# Mutating a nanobody against a Cyclobacterium thioredoxin family protein

The target was a thioredoxin family protein from Cyclobacterium.

Target sequence: MEIMEPLTLKKYLNENPAVLIYFFGEGCGVCQVLYPKIKKLITDEFPKIDLLKLDAGHHLKLAAQLRMLSVPGILLFMEGKEVFRSNGLVSITDIQAQIARPYGFLYGE

Starting nanobody, numbered sequentially along the chain: EVQLVESGGGLVQAGGSLRLSCVASGITNGKLLAAWYRQPPGNERDWVATIPNRSPLYADSVKGRFTVSRDNAKNTLYLQMNSLEPEDTATYYCWDMTDGIWGQGTLVTVSS

Modelled complex:
């Protein structure tokens, strides 16, 4: 059984205004380097986003339903809808820019 | 680093109540995003409840009997279990969704 079942995640996304999902995988060195930077970014600049870290190898059904093709995978959901995704290595600056605009619309600025 | 410690398990008669605690340390963002799971003897680990930012989510088997809550100042997740049944017998685990960390579990035994 997957730890986070697709139905459980769907309920989570519908009940929370902003959720960022970080998919990682076994043997993904890029994932290990990138995740601490993502966690720091969310903590410092976007604290209203719920950050979820999921192992893609232990979430095969969920990854398939989300069409997550490779790791690291980053999906941002707002008000239950996907507003941004990224696969592979991207700069923290690019990720920050992609989050900042929809975050500002949702939480006012 | 995030660490989780569950407590509050024990032996209780059917119809009774228990409150489980999951205390987190090493949390850097000021809130615990977590869920309760349970593993009955000889079975797989099953989802029980999740506390997101807003409304809690529950498995159908525990709705109306179990309540989750969170104290962000103490980095603690609670599971209030009422009207316990023998089928609720399991090791209960807390899972931190932000770093993927499990606690060691606390055993709940419900006797008939």
């Amino acid at each position: 059984m997957e730890i986070m079942e697709p139905l459980t995640l769907k309920k989570y996304l519908n009940e929370n205004p902003a959720v960022l999902i970080y998919f990682f995988g076994e043997g993904c060195g890029v994932c290990q380097v990138l995740y601490p930077k993502i966690k720091k970014l969310i903590t410092d600049e976007f604290p209203k986003i719920d950050l979820l870290k999921l192992d893609a190898g232990h979430h095969l059904k969920l990854a398939a339903q989300l069409r997550m093709l490779s790791v690291p995978g980053i999906l941002l959901f707002m008000e239950g809808k996907e507003v941004f995704r990224s696969n592979g290595l991207v700069s923290i600056t690019d990720i920050q820019a992609q989050i900042a605009r929809p975050y500002g619309f949702l939480y006012g600025e | 680093e995030v660490q989780l410690v569950e407590s509050g398990g024990g032996l209780v008669q059917a119809g009774g109540s228990l409150r489980l605690s999951c205390v987190a340390s090493g949390i850097t963002n000021g809130k615990l995003l977590a869920a309760w799971y349970r593993q009955p003897p000889g079975n797989e680990r099953d989802w029980v409840a999740t506390i997101p930012n807003r409304s809690p989510l529950y498995a159908d088997s525990v709705k109306g009997r179990f309540t989750v809550s969170r104290d962000n100042a103490k980095n603690t997740l609670y599971l209030q279990m009422n009207s316990l049944e023998p089928e609720d017998t399991a090791t209960y685990y807390c899972w931190d969704m932000t770093d993927g960390i499990w606690g060691q579990g606390t055993l709940v035994t419900v006797s008939s």

All structures and outcomes were computed, and none was checked by experiment.

## 1. K31→R/D99→A

Binder K31 in CDR1 and D99 in CDR3 formed salt bridges with target D50 and K39, respectively. The mutant scored far below the starting design and could not be placed reliably on the target. Alanine cannot pair with lysine, and arginine holds its charge in a different geometry, so either mutation may have been responsible.

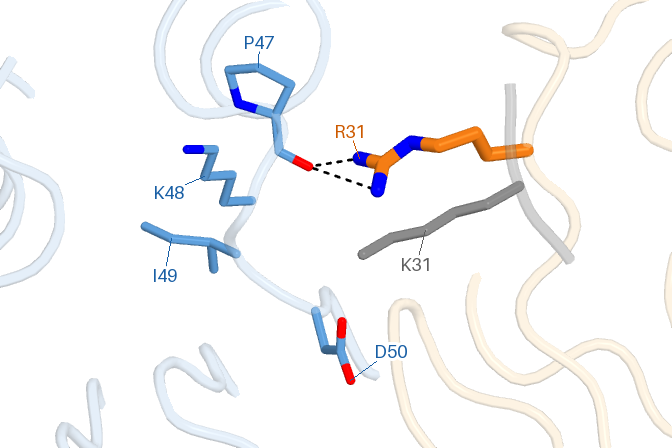
K31→R near target K48 and D50, with the old side chain gray, the new one orange and target residues blue. Each close-up shows one of several predicted models, with close polar atoms joined by dashes; the description keeps to bonds found in a majority of the models.

## 2. P52→F

In CDR2, P52 rested against target Y12 and N16. The mutation was predicted to impair binding. Phenylalanine kept only the Y12 contact, and despite gains elsewhere, binder N29, T50 and R54 lost their packing. The large ring probably shifted the surrounding loop.

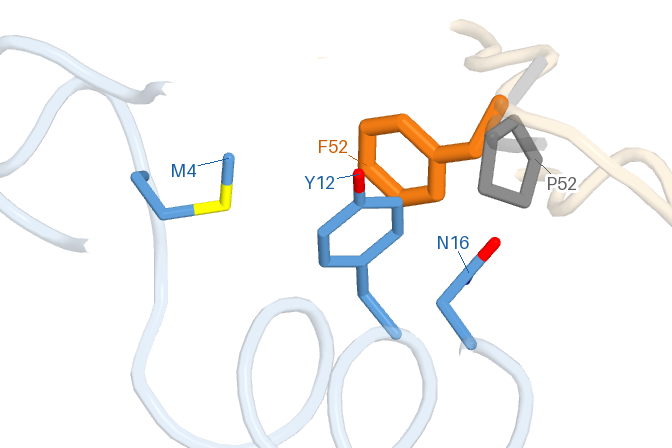
P52→F with target M4, Y12 and N16.

## 3. S55→T/T98→L

Binder S55 had no stable partner, whereas T98 in CDR3 touched target K39 and L51, hydrogen-bonded to the L51 backbone and used its own backbone to bond to Y35. The modelled interface deteriorated sharply, leaving no dependable pose. Loss of the threonine hydroxyl at 98 may have contributed, but neither mutation was tested alone.

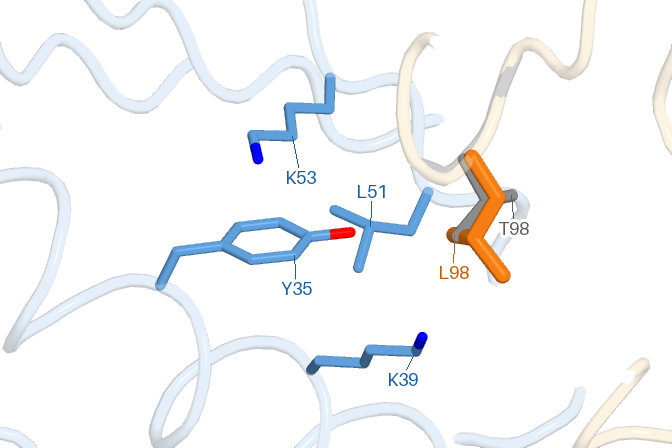
T98→L with target Y35, K39 and L51.

## 4. W95→A/T98→E

W95 in CDR3 covered target I3, M4 and L54, while binder T98 lay against Y35, K39 and L51. This mutant also scored far below the starting design, and its placement was uncertain. Stripping an aromatic ring from a hydrophobic patch and putting a charge beside target L51 were both plausible costs.

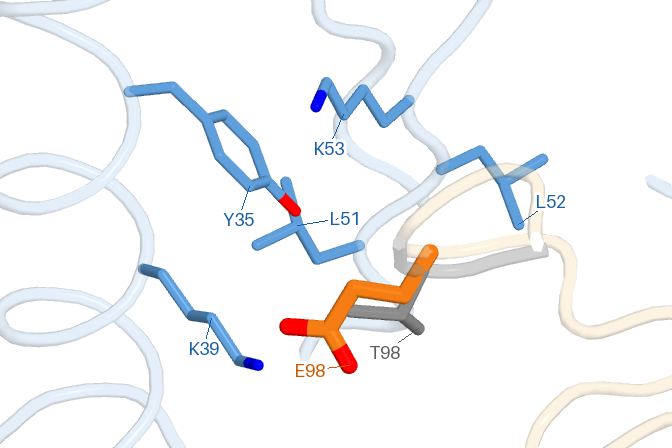
T98→E laid onto the earlier design's pose, near target Y35, K39 and L51.

## 5. L33→Y/N53→I

L33 in CDR1 and N53 in CDR2 both contacted target D50. Together, the mutations were predicted to impair binding severely. No reliable complex emerged to explain this, although tyrosine may have crowded the site and isoleucine offered the aspartate no polar partner.

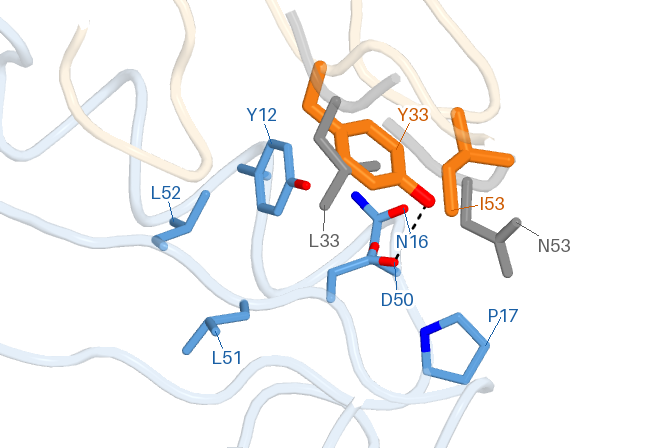
L33→Y/N53→I with target Y12, N16 and D50.

## 6. N29→L/K31→N

Within CDR1, N29 touched target T43 and K31 paired with target D50. The mutant fell far below the starting design and had no well-defined pose. Neutral asparagine could not preserve the salt bridge, a possible cause that could not be separated from the effect of the leucine.

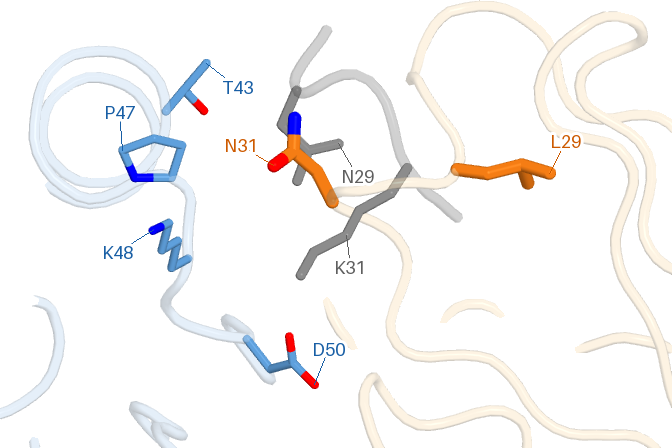
N29→L/K31→N laid onto the earlier design's pose, near target T43 and D50.

## 7. P52→N/M97→Y

Binder P52 contacted target Y12 and N16. M97 in CDR3 lay against target Y12 and L52 and paired backbone to backbone with K53. The modelled interface deteriorated. N52 kept proline's partners, while Y97 exchanged target Y12 for M4. Binder W95 lost M4 and L54, and W47 lost T8, suggesting that the new ring competed with existing packing.

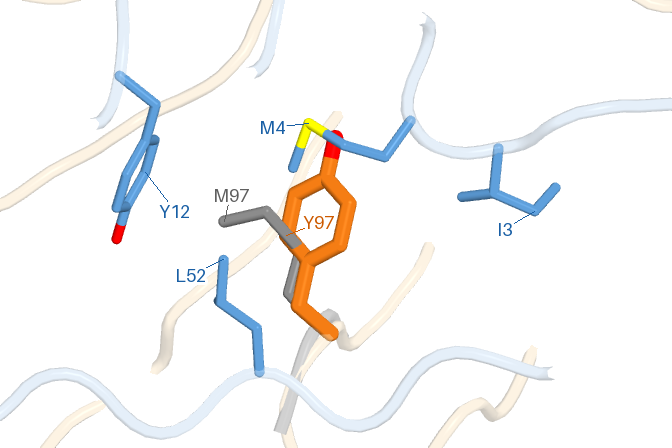
M97→Y with target I3, M4, Y12 and L52.

## 8. L57→I

L57 in CDR2 lay along the target helix bearing K11, Y12 and E15. The mutant scored about level with the starting design, which remained the best design so far. Isoleucine reached the same residues, so the surface apparently accepted either aliphatic shape.

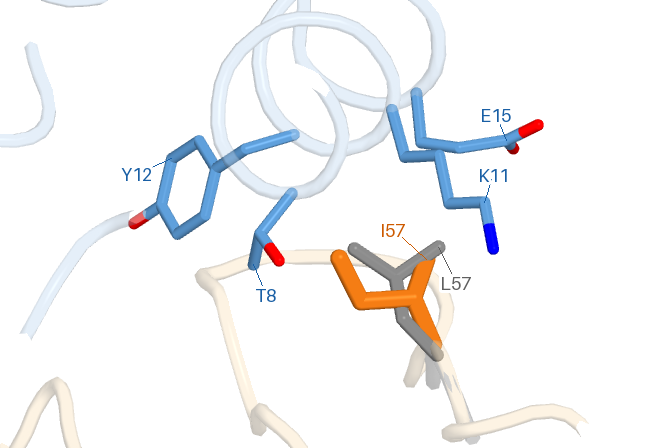
L57→I with target K11, Y12 and E15.

## 9. G100→S

G100 in CDR3 made no persistent contact with the target. The mutation was predicted to improve binding and was carried forward. Serine formed a hydrogen bond to the backbone of target K53, probably reinforcing the hold of CDR3 on a strand already paired with binder M97.

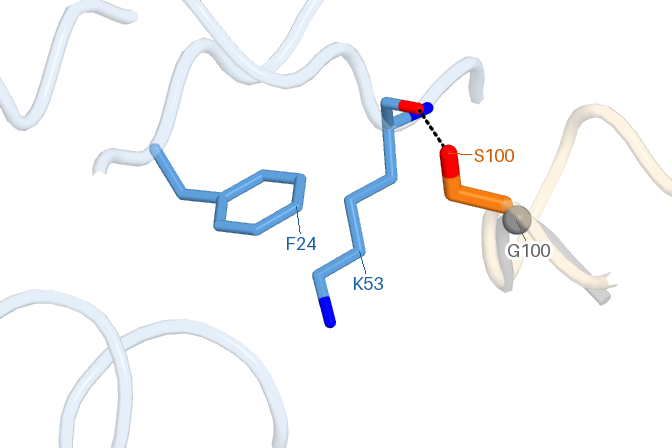
G100→S with target F24 and K53.

## 10. R54→K/W95→T

In the best design so far, R54 in CDR2 formed a salt bridge with target E79, touched E15 and P17, and shared a backbone hydrogen bond with E15. Binder W95 contacted target I3 and L54. The mutant scored below that design. K54 kept P17 and bonded through its backbone to N16 but lost E15 and E79, while T95 retained only I3. The shorter reach of either side chain could explain the decline.

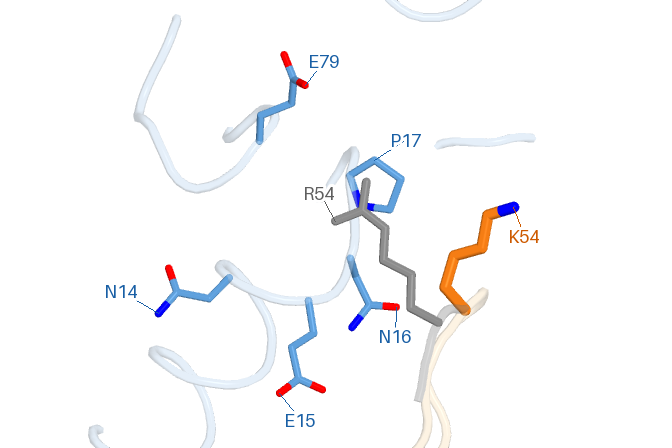
R54→K with target E15, N16, P17 and E79.

## 11. R54→Y/M97→Q

Binder R54 engaged target E15, P17 and E79, and M97 engaged Y12, L52 and the K53 backbone. Predicted binding was essentially unchanged, and the mutations were not kept. Q97 preserved methionine's contacts and added hydrogen bonds to target Y12 and the L51 backbone, while Y54 stayed against P17. The salt bridges to target E79 and D50 disappeared as one formed between binder D60 and target K11, so gains and losses may have cancelled.

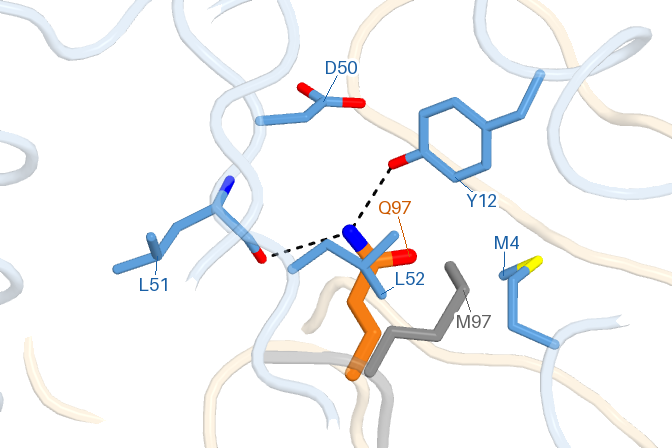
M97→Q with target Y12, L51 and L52.

## 12. N53→Q/D99→E

The backbone of binder N53 hydrogen-bonded to target N16, and D99 paired with target K39. The modelled interface improved, making this mutant the best design so far. Q53 contacted target N16, P17 and D50 and hydrogen-bonded to D50 and the K48 backbone, while E99 kept the salt bridge. Glutamine's extra reach seemed to suit this polar site, although the longer acid may also have helped.

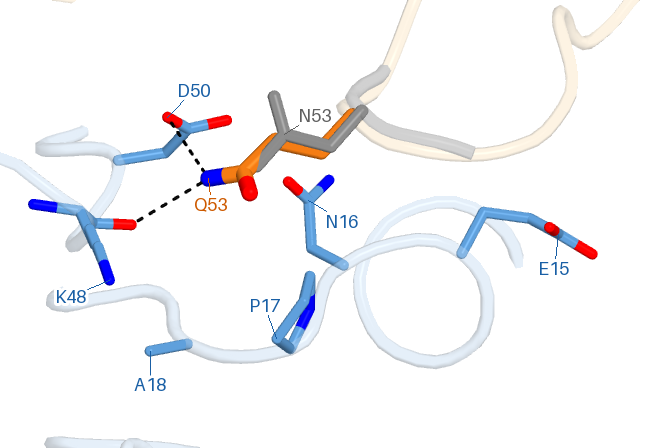
N53→Q with target N16, P17, K48 and D50.

## 13. P52→R/T98→M

Binder P52 now touched target Y12 and E15, and T98 held its hydrogen bonds to Y35 and the L51 backbone. The mutant scored far below the best design so far. R52 gained a salt bridge with target E15, and M98 lay against K39 and L51 without the bond to L51. Binder T50, R54 and L57 each lost a contact, suggesting that arginine's bulk disturbed CDR2.

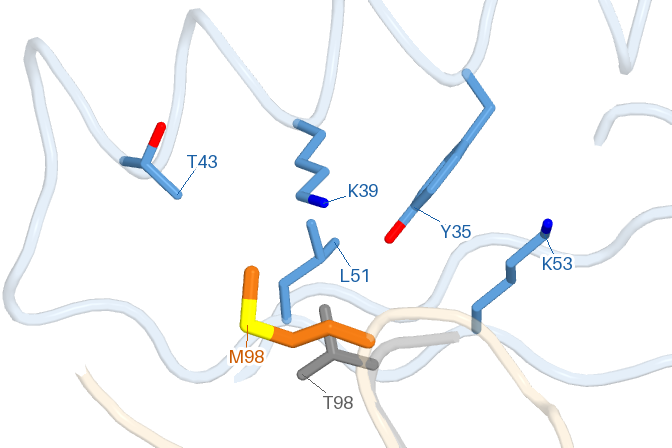
T98→M with target Y35, K39 and L51.

## 14. Q53→I/L57→E

Binder Q53 linked target N16, P17, K48 and D50, while L57 covered K11, Y12 and E15. The pair was predicted to impair binding greatly. I53 touched only N16, and E57 formed a salt bridge with K11 but left Y12 and E15. The new charge pair probably could not offset the lost hydrogen bonds and helix packing.

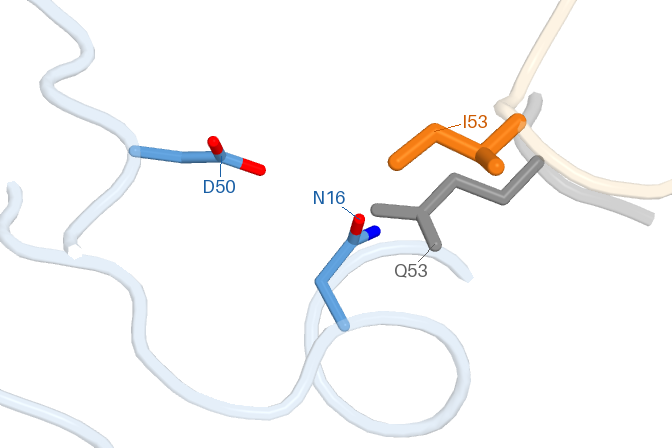
Q53→I near target N16 and D50, with the old binder laid onto the new pose.

## 15. P52→A/T98→Y

Binder P52 sat against target Y12 and E15, and T98 bonded to Y35 and L51. The mutant scored above the best design so far and replaced it. A52 only grazed target E15 and N16. Y98 lost the bond to L51 but kept that to Y35 and packed against K39 and L51. Binder R54 gained a hydrogen bond to the target N14 backbone, and W95 reached H59. Alanine may have let CDR2 settle, and the ring may have fitted the aliphatic parts of K39 and L51, but their contributions were not separated.

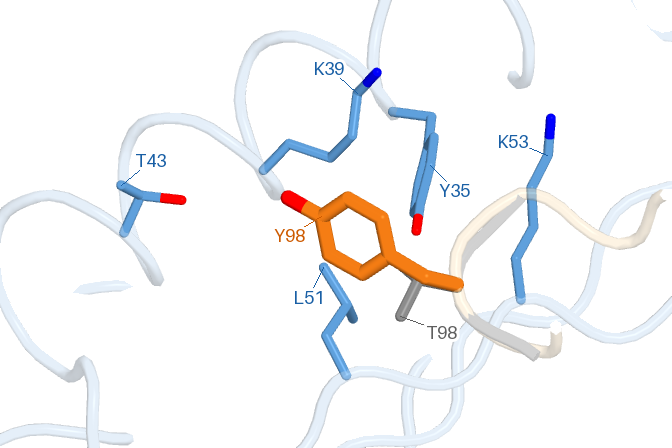
T98→Y with target Y35, K39 and L51.

## 16. T50→S/L57→Y

In CDR2, T50 touched target Y12, and L57 touched K11 and Y12. The modelled interface deteriorated severely, and no trustworthy pose remained. Serine removed a methyl group beside target Y12 and tyrosine added bulk against the same helix, either of which could have spoiled the fit.

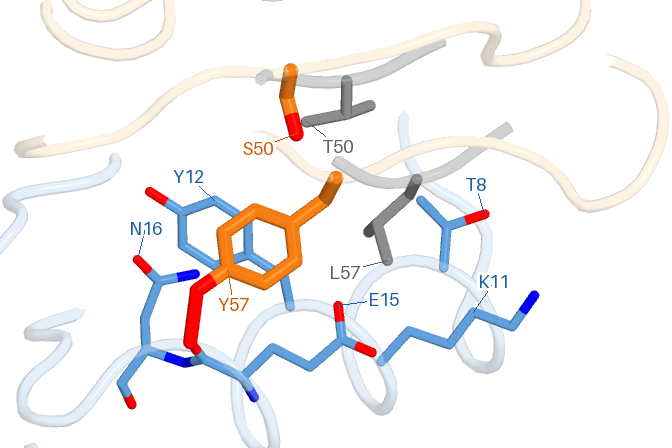
T50→S/L57→Y with target K11, Y12 and E15.

## 17. R54→W

Binder R54 bonded to the backbones of target N14 and E15, touched E15 and P17, and paired with E79. The mutant scored far below the best design so far. Tryptophan lay against target N16, P17 and K48 without those polar bonds, and binder K31 lost its salt bridge to D50. Aromatic packing was apparently a poor substitute for that network.

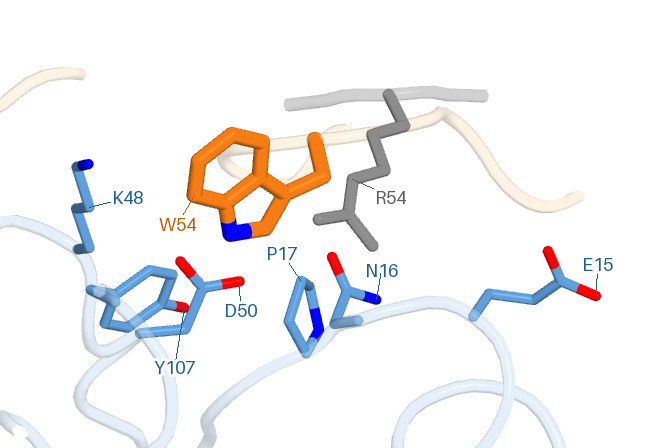
R54→W near target N16, P17 and K48, with the old binder laid onto the new pose.

## Final design and target preferences

The best design overall was mutant 15, which carried P52→A/N53→Q/T98→Y/D99→E/G100→S. It scored far above the starting design, and its interface was predicted with confidence.

Final sequence: EVQLVESGGGLVQAGGSLRLSCVASGITNGKLLAAWYRQPPGNERDWVATIAQRSPLYADSVKGRFTVSRDNAKNTLYLQMNSLEPEDTATYYCWDMYESIWGQGTLVTVSS

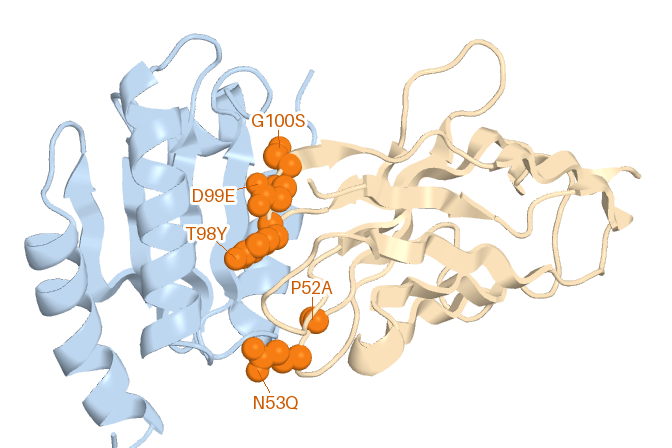
The final complex, with the target pale blue, the binder pale orange and the mutated side chains as orange spheres.

The predictions favored a CDR3 that combined hydrophobic packing with backbone pairing along the target strand from L51 to L54. A large aromatic at binder 95 covered target I3, M4, L54 and H59, with framework Y37 and W102 also against I3. Position 97 bonded to the target K53 backbone and accepted methionine or, in one paired mutant, glutamine. Serine was preferred to glycine at 100, the only gain traced to a single mutation. Tyrosine at 98 and an acid at 99 engaged target K39.

In the other loops, the predictions favored a small residue at binder 52, glutamine at 53 and lysine at 31 facing target D50, and arginine at 54 reaching target E79. Threonine at 50 and leucine or isoleucine at 57 suited the helix around target Y12.

They disfavored bulk at binder 52 and tryptophan at 54. Paired mutants also argued, less directly, against shrinking 95, replacing K31, and placing isoleucine at 53 or glutamate or tyrosine at 57. New salt bridges did not rescue mutants that lost the surrounding packing.